The starting design was a nanobody (VHH) that could not be placed with confidence anywhere on its target, a DUF1125 domain-containing protein from Lactococcus. The target sequence may cover only one domain of that protein.

Target sequence: MTVESLLKKLDAGINIILKDTHDRTLINFIYRGHTEMFDSAFLNREVNIFRTNCSGTVIVNLEDTKND

Starting nanobody: QVQLQESGGGLVQPGGSLRLSCAASGFTDRGGSMSWVRQAPGEGREWVSRIDGSSGTTFYADSVKGRFTIARDNVKNTLYLLMDSLKSDDTAVYYCARFALDSSTGRYHLYWGQGTQVTVSS

Backbone model:
């Protein structure tokens, strides 16, 4: 599934942390219910795994980009 | 250091035209996507248009399709919004936004300008 597909399933107000395959934080933000200001390359990145912590934060590990 | 500055807002009659500008400075990325977002009094922010950084593909909200045109001048690092056939419900503060990956840190950033007022009134 893509980042865009995941975000569209989430409620606004949720804190989201996206990480790369090395568990490094790429972005930490509060999802406001809108995806349109993010670029297409970001929105099309593939989600490897995601989970919620006890605070309700959605933590997402992305797959590596295929763009070289 | 990094900065977005909007300009070109003003008072215009219904059916009129305006061109908004957003000057970008201090950015080292070349692939940042840029958007226009507006906020009418007492309302939340509404996304208007985006131009993708590397592809140059443009996107528009349904409410502005056919009336507004987004354009970018990469030499001047300036984003434009050409607004035609303006209506009273286009009255809002218009913000410029830039979404980019900082290659030096590997982190994404979303930057906002200060906004420019557009008022459509007879």
């Amino acid at each position: 599934m893509t980042v865009e597909s995941l975000l569209k399933k989430l409620d606004a107000g949720i804190n989201i942390i996206l990480k790369d395959t090395h568990d490094r934080t790429l972005i930490n933000f509060i999802y406001r219910g809108h995806t349109e200001m993010f670029d297409s390359a970001f929105l099309n990145r593939e989600v490897n795994i995601f989970r919620t912590n006890c605070s309700g934060t959605v933590i997402v590990n992305l797959e590596d980009t295929k763009n070289d | 250091q990094v900065q977005l500055q909007e300009s070109g807002g003003g008072l215009v009659q219904p059916g009129g035209s305006l061109r908004l500008s957003c000057a970008a400075s201090g950015f080292t990325d070349r692939g940042g996507s840029m958007s226009w977002v507006r906020q009418a009094p007492g309302e939340g922010r509404e996304w208007v248009s985006r131009i993708d950084g590397s592809s140059g593909t443009t996107f528009y909200a349904d409410s502005v399709k056919g009336r507004f045109t987004i354009a970018r001048d990469n030499v001047k690092n300036t984003l434009y919004l050409l607004m035609d056939s303006l209506k009273s419900d286009d009255t809002a503060v218009y913000y410029c936004a830039r979404f980019a990956l900082d290659s030096s840190t590997g982190r994404y950033h979303l930057y906002w300008g200060q906004g420019t007022q557009v008022t459509v009134s007879s």

Every structure and every effect on binding described here was computed, not measured. Each candidate was made from the best design so far, called the template, and compared with it. Residues are numbered sequentially along each chain, without an antibody numbering scheme.

## Candidate 1: p.Asp52Leu

The CDR2 mutation p.Asp52Leu was predicted to impair binding. It exchanged a carboxylate for a hydrophobic side chain of similar size. Neither design had a reliable pose, so contacts could not explain the difference.

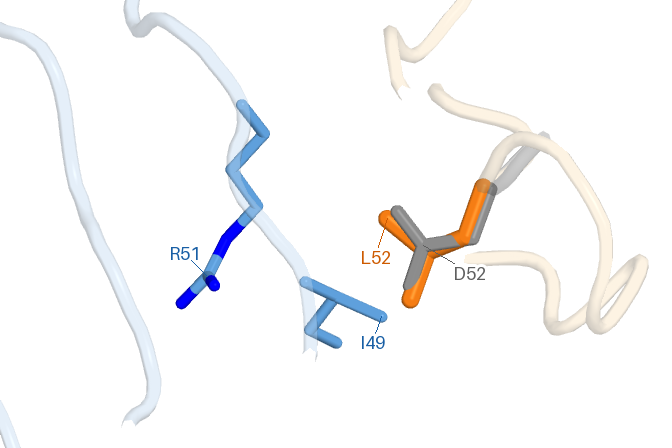
Binder p.Asp52Leu (old side chain gray, new orange) with target Ile49 and Arg51 (blue), the old binder overlaid on the new pose. Each close-up shows one of several predicted models, with close polar atoms joined by dashes; the discussion ignores those that don't recur across predictions.

## Candidate 2: p.Arg50Glu

Reversing a CDR2 charge with p.Arg50Glu was disfavored by the calculation. A long, basic hydrogen-bond donor became a shorter, acidic acceptor, and the nanobody's placement remained uncertain. The starting design stayed the template.

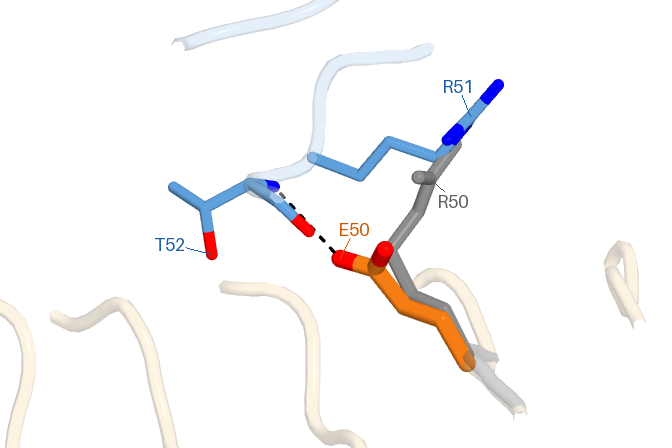
Binder p.Arg50Glu with target Arg51 and Thr52, the old binder overlaid on the new pose.

## Candidate 3: p.Asp52Lys

The predicted effect of p.Asp52Lys was negative. Again there was no dependable pose to interpret, but neither a positive charge nor a hydrophobic group had matched aspartate at this position.

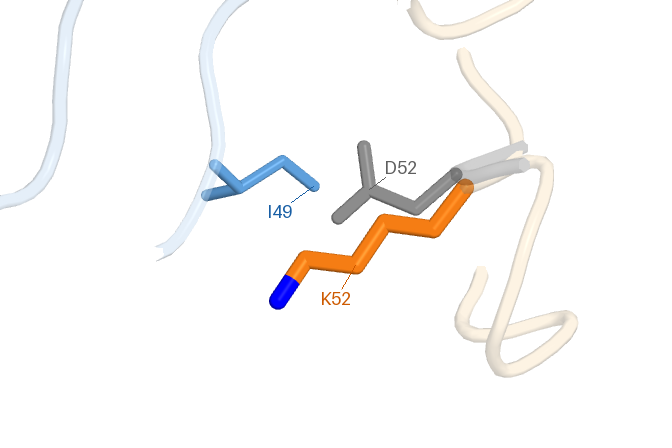
Binder p.Asp52Lys with target Ile49, the old binder overlaid on the new pose.

## Candidate 4: p.Gly106Tyr

In CDR3, p.Gly106Tyr was predicted to improve binding, and this candidate became the template. The nanobody now took a defined pose, in which Tyr106 lay against target Asp20, Arg24 and Leu26 and hydrogen-bonded to Asp20. Tyrosine combines a broad ring with a polar hydroxyl, which probably suited this patch of charged and nonpolar groups, whereas glycine had no side chain to offer.

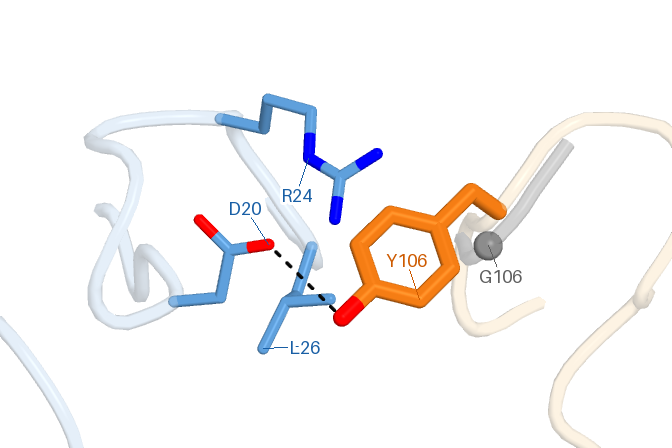
Binder p.Gly106Tyr with target Asp20, Arg24 and Leu26.

## Candidate 5: p.Arg50Ile

The mutation p.Arg50Ile was predicted to be strongly deleterious. In the template, Arg50 ran along target Glu36, Met37 and Phe38, hydrogen-bonding to the backbone of Glu36 and Phe38 and also to Ser40. With isoleucine, the defined pose was lost. A short, branched hydrocarbon side chain cannot donate such bonds, which likely left this target loop poorly anchored.

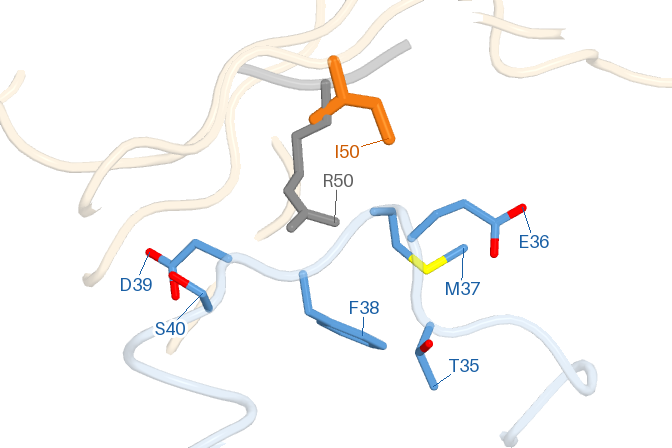
Binder p.Arg50Ile with the target stretch from Thr35 to Ser40.

## Candidate 6: p.Tyr108Phe

The calculation disfavored p.Tyr108Phe in CDR3. Tyr108 had made a backbone-to-backbone hydrogen bond with target Leu26, nestled against Leu26, Ile27 and Phe42, and hydrogen-bonded to target Arg45. Phenylalanine lacks only the hydroxyl, yet the candidate could not be placed reliably. This suggested that the polar link to Arg45 mattered alongside the ring's hydrophobic contacts.

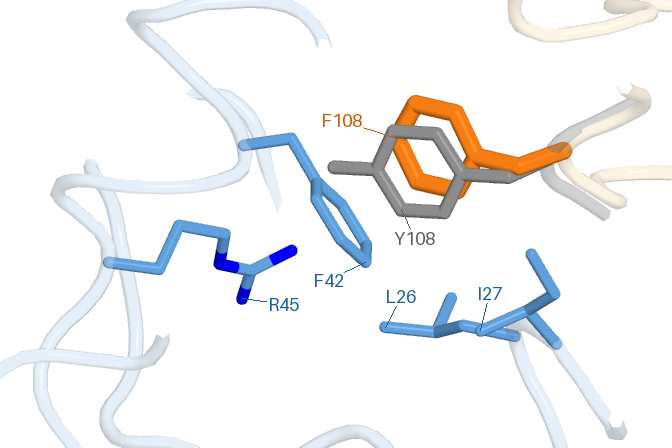
Binder p.Tyr108Phe with target Leu26, Ile27, Phe42 and Arg45.

## Candidate 7: p.Leu101Trp

For p.Leu101Trp, also in CDR3, the predicted effect was strongly positive. Leu101 had made no persistent contact with the target, while tryptophan reached target Leu26. The larger indole probably extended the nonpolar cover over a strand residue already engaged by binder Tyr106 and Tyr108. The template now carried p.Leu101Trp + p.Gly106Tyr.

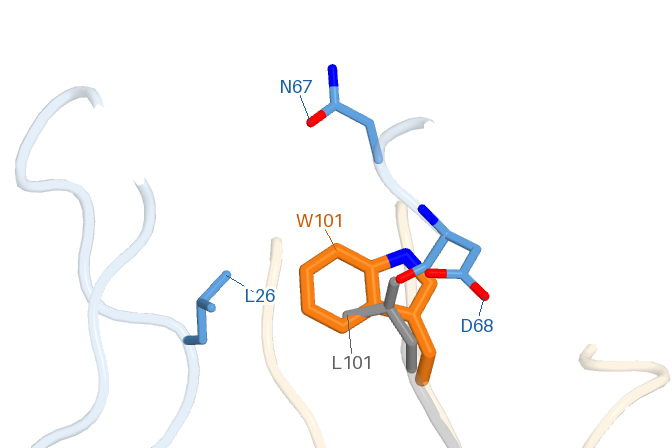
Binder p.Leu101Trp with target Leu26, Asn67 and Asp68.

## Candidate 8: p.Gly32Leu

In CDR1, p.Gly32Leu was predicted to impair binding severely. Gly32 had no stable target contact to lose, yet with leucine the pose became uncertain. The contacts did not explain this, although added bulk or reduced backbone freedom may have disturbed the loop in this template.

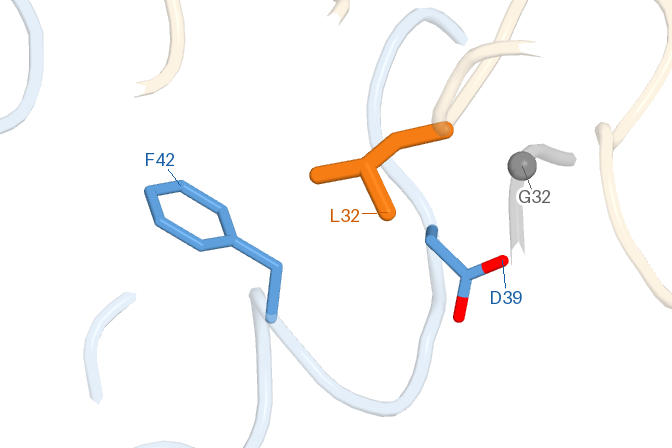
Binder p.Gly32Leu with target Asp39 and Phe42.

## Candidate 9: p.Asp52Gly

Removing a side chain with p.Asp52Gly was predicted to be deleterious. Asp52 had hydrogen-bonded to both the backbone and the side chain of target Ser40, whereas glycine made no lasting contact. Binder Ser33 also left target Asp39, binder Val37 left target Met37, and binder Arg50 lost its bond to the Phe38 backbone.

Binder Trp47 gained contact with target His34, but binder Arg45 came near the like-charged target Arg32. Aspartate thus appeared to help position the nanobody, a role that would also fit the earlier leucine and lysine results.

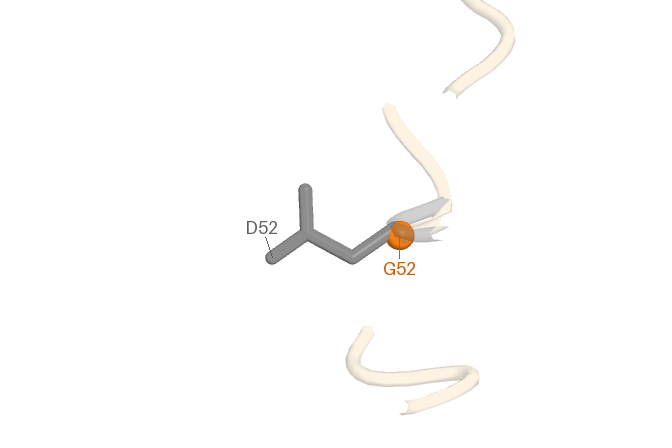
Binder p.Asp52Gly, the old binder overlaid on the new pose, with no target residue near enough to draw.

## Candidate 10: p.Tyr108Trp

Enlarging the ring with p.Tyr108Trp had a negative predicted effect. Tryptophan kept the backbone bond to target Leu26 and the contacts with Ile27 and Phe42, but lost the packing against Leu26 and the hydrogen bond to target Arg45. Elsewhere, target Asp39 gained hydrogen bonds from the backbone of binder Ser33 and Gly53, while coming close to the similarly negative binder Asp52. As with phenylalanine, an aromatic ring without tyrosine's hydroxyl seemed insufficient.

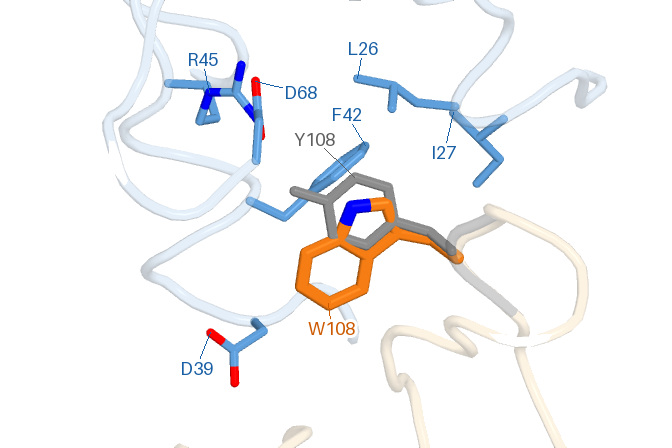
Binder p.Tyr108Trp with target residues including Leu26, Ile27, Asp39, Phe42 and Arg45.

## Candidate 11: p.Arg50Gln

The calculation strongly disfavored p.Arg50Gln. Glutamine preserved the hydrogen bonds to the backbone of target Glu36 and Phe38, but no longer lay against those residues or bonded to Ser40. The binder's framework residues Val37 and Trp112 also lost contact with target Met37. Together with the glutamate and isoleucine results, this implied that arginine's reach, and perhaps its charge beside an acidic loop, counted in addition to backbone bonding.

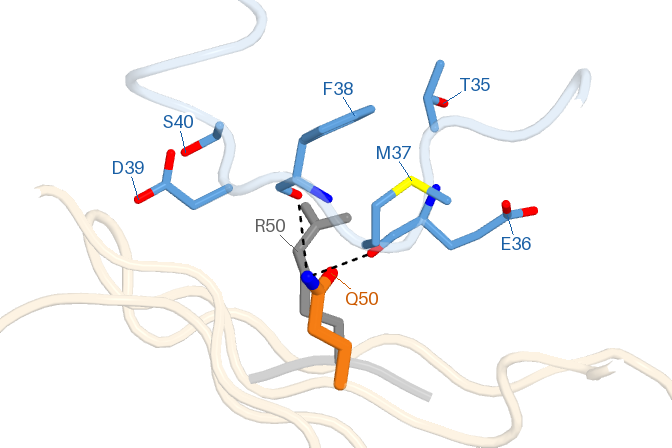
Binder p.Arg50Gln with the target stretch from Thr35 to Ser40.

## Candidate 12: p.Ser35Met

The CDR1 mutation p.Ser35Met was predicted to be highly deleterious. Serine had only grazed target Glu36 and Met37. Methionine made fuller contact with Met37, but binder Arg50 stopped resting against Glu36. The longer side chain may have crowded the interface around Arg50, at a cost that its own hydrophobic contact did not repay.

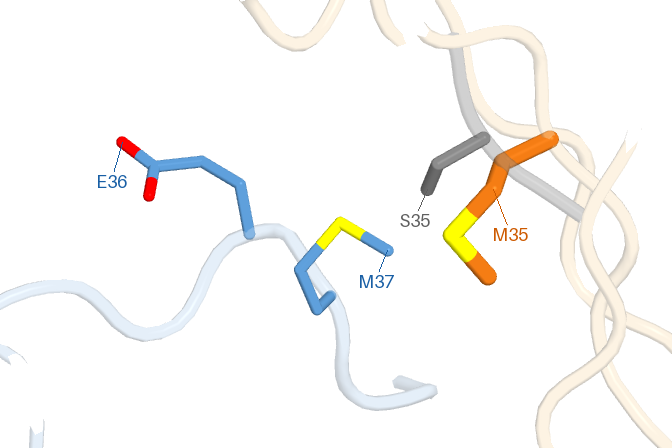
Binder p.Ser35Met with target Glu36 and Met37.

## Candidate 13: p.Arg107Met

In CDR3, p.Arg107Met was predicted to impair binding. Arg107 had lain against target Thr25 and Leu26 and hydrogen-bonded to the Thr25 backbone. Methionine instead touched Leu26 and Ile27, without that bond. Nonpolar contact with the strand apparently could not replace the polar attachment beside it.

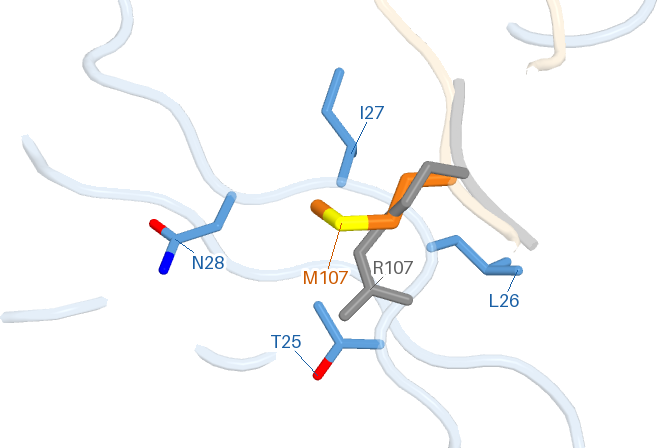
Binder p.Arg107Met with target Thr25, Leu26, Ile27 and Asn28.

## Candidate 14: p.Ser33Tyr

The predicted effect of p.Ser33Tyr in CDR1 was strongly negative. Ser33 had sat against target Asp39, and with tyrosine no trustworthy pose emerged. Since the small serine already reached the target loop, there was probably too little room for an aromatic ring.

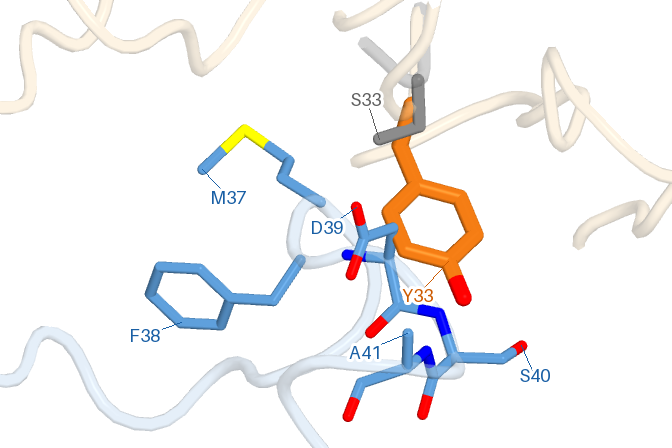
Binder p.Ser33Tyr overlaid on the earlier design's pose, with the target stretch from Met37 to Ala41.

## Candidate 15: p.Asp29Gly

The CDR1 mutation p.Asp29Gly was predicted to be beneficial and was carried into the template. Neither residue contacted the target consistently, and binder Arg50 lost its packing against target Glu36 and its bond to Ser40, so the contacts did not account for the gain. A more flexible CDR1, or less negative charge on a binder facing an acidic loop, were possible explanations.

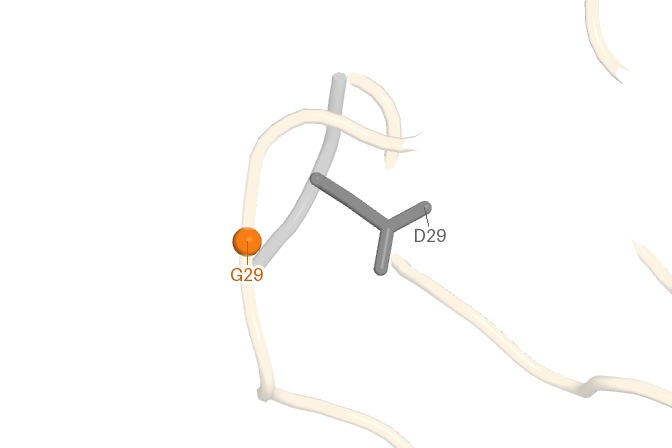
Binder p.Asp29Gly, with no target residue near enough to draw.

## Candidate 16: p.Gly32Leu

Repeated on the new template, p.Gly32Leu was predicted to be roughly neutral and was not retained. Gly32 had only brushed target Asp39, whereas leucine settled against it. Binder Arg50 regained its bond to target Ser40, but binder Leu110 and Trp112 lost contact with target Met37, so gains and losses may have cancelled. This template differed from that of candidate 8 only by p.Asp29Gly, suggesting that the nearby glycine let CDR1 accommodate leucine.

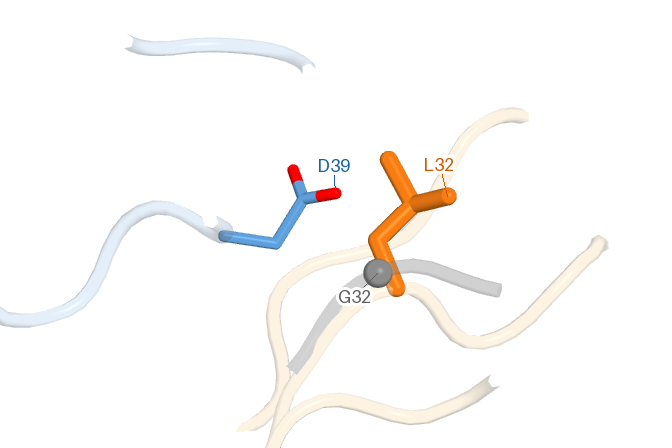
Binder p.Gly32Leu with target Asp39.

## The final design

The best design was candidate 15, p.Asp29Gly + p.Leu101Trp + p.Gly106Tyr. It was strongly favored over the start by the calculation, and its interface was modelled with confidence.

Final nanobody: QVQLQESGGGLVQPGGSLRLSCAASGFTGRGGSMSWVRQAPGEGREWVSRIDGSSGTTFYADSVKGRFTIARDNVKNTLYLLMDSLKSDDTAVYYCARFAWDSSTYRYHLYWGQGTQVTVSS

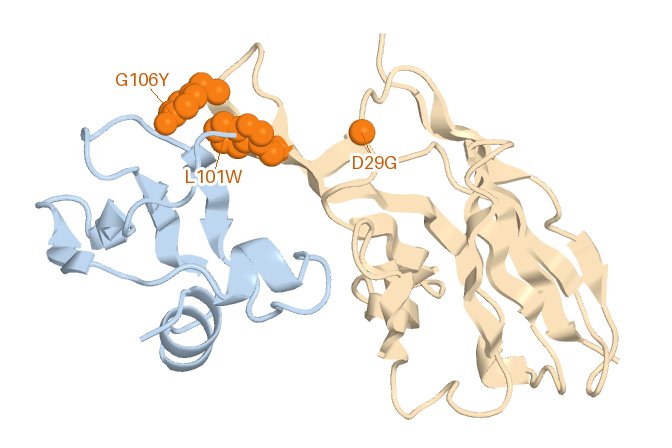
The whole final complex, with the target pale blue, the binder pale orange and the side chains that differ from the start as orange spheres.

## What the predictions favored

Around the target's Leu26 strand, the predictions favored an aromatic CDR3 with well-placed polar groups. Binder Trp101, Tyr106, Arg107 and Tyr108 all converged on Leu26. Tyr106 hydrogen-bonded to target Asp20 and Arg24, Arg107 to the Thr25 backbone, and Tyr108 to the Leu26 backbone and target Arg45. Binder Phe99, which was not varied, lay against target Phe38 and Phe42.

Along target Glu36 to Ser40, they favored charged hydrogen-bonding residues in CDR2: arginine at binder position 50 for the backbone of Glu36 and Phe38, and aspartate at 52 for Ser40. Small serines were preferred at binder positions 33 and 35. Binder Val37, Leu110 and Trp112 formed a nonpolar seat for target Met37, and binder Trp47 met Glu36, though none of these was mutated. Away from the interface, glycine was favored over aspartate at binder position 29.

The changes to avoid, by these predictions, were replacing binder Arg50 or Asp52, removing the hydrogen-bonding groups of Arg107 or Tyr108, and adding bulk at 33 or 35. Leucine at 32 was neutral at best. Larger side chains were favored at 101 and 106, where aromatic rings could reach the surface around target Leu26.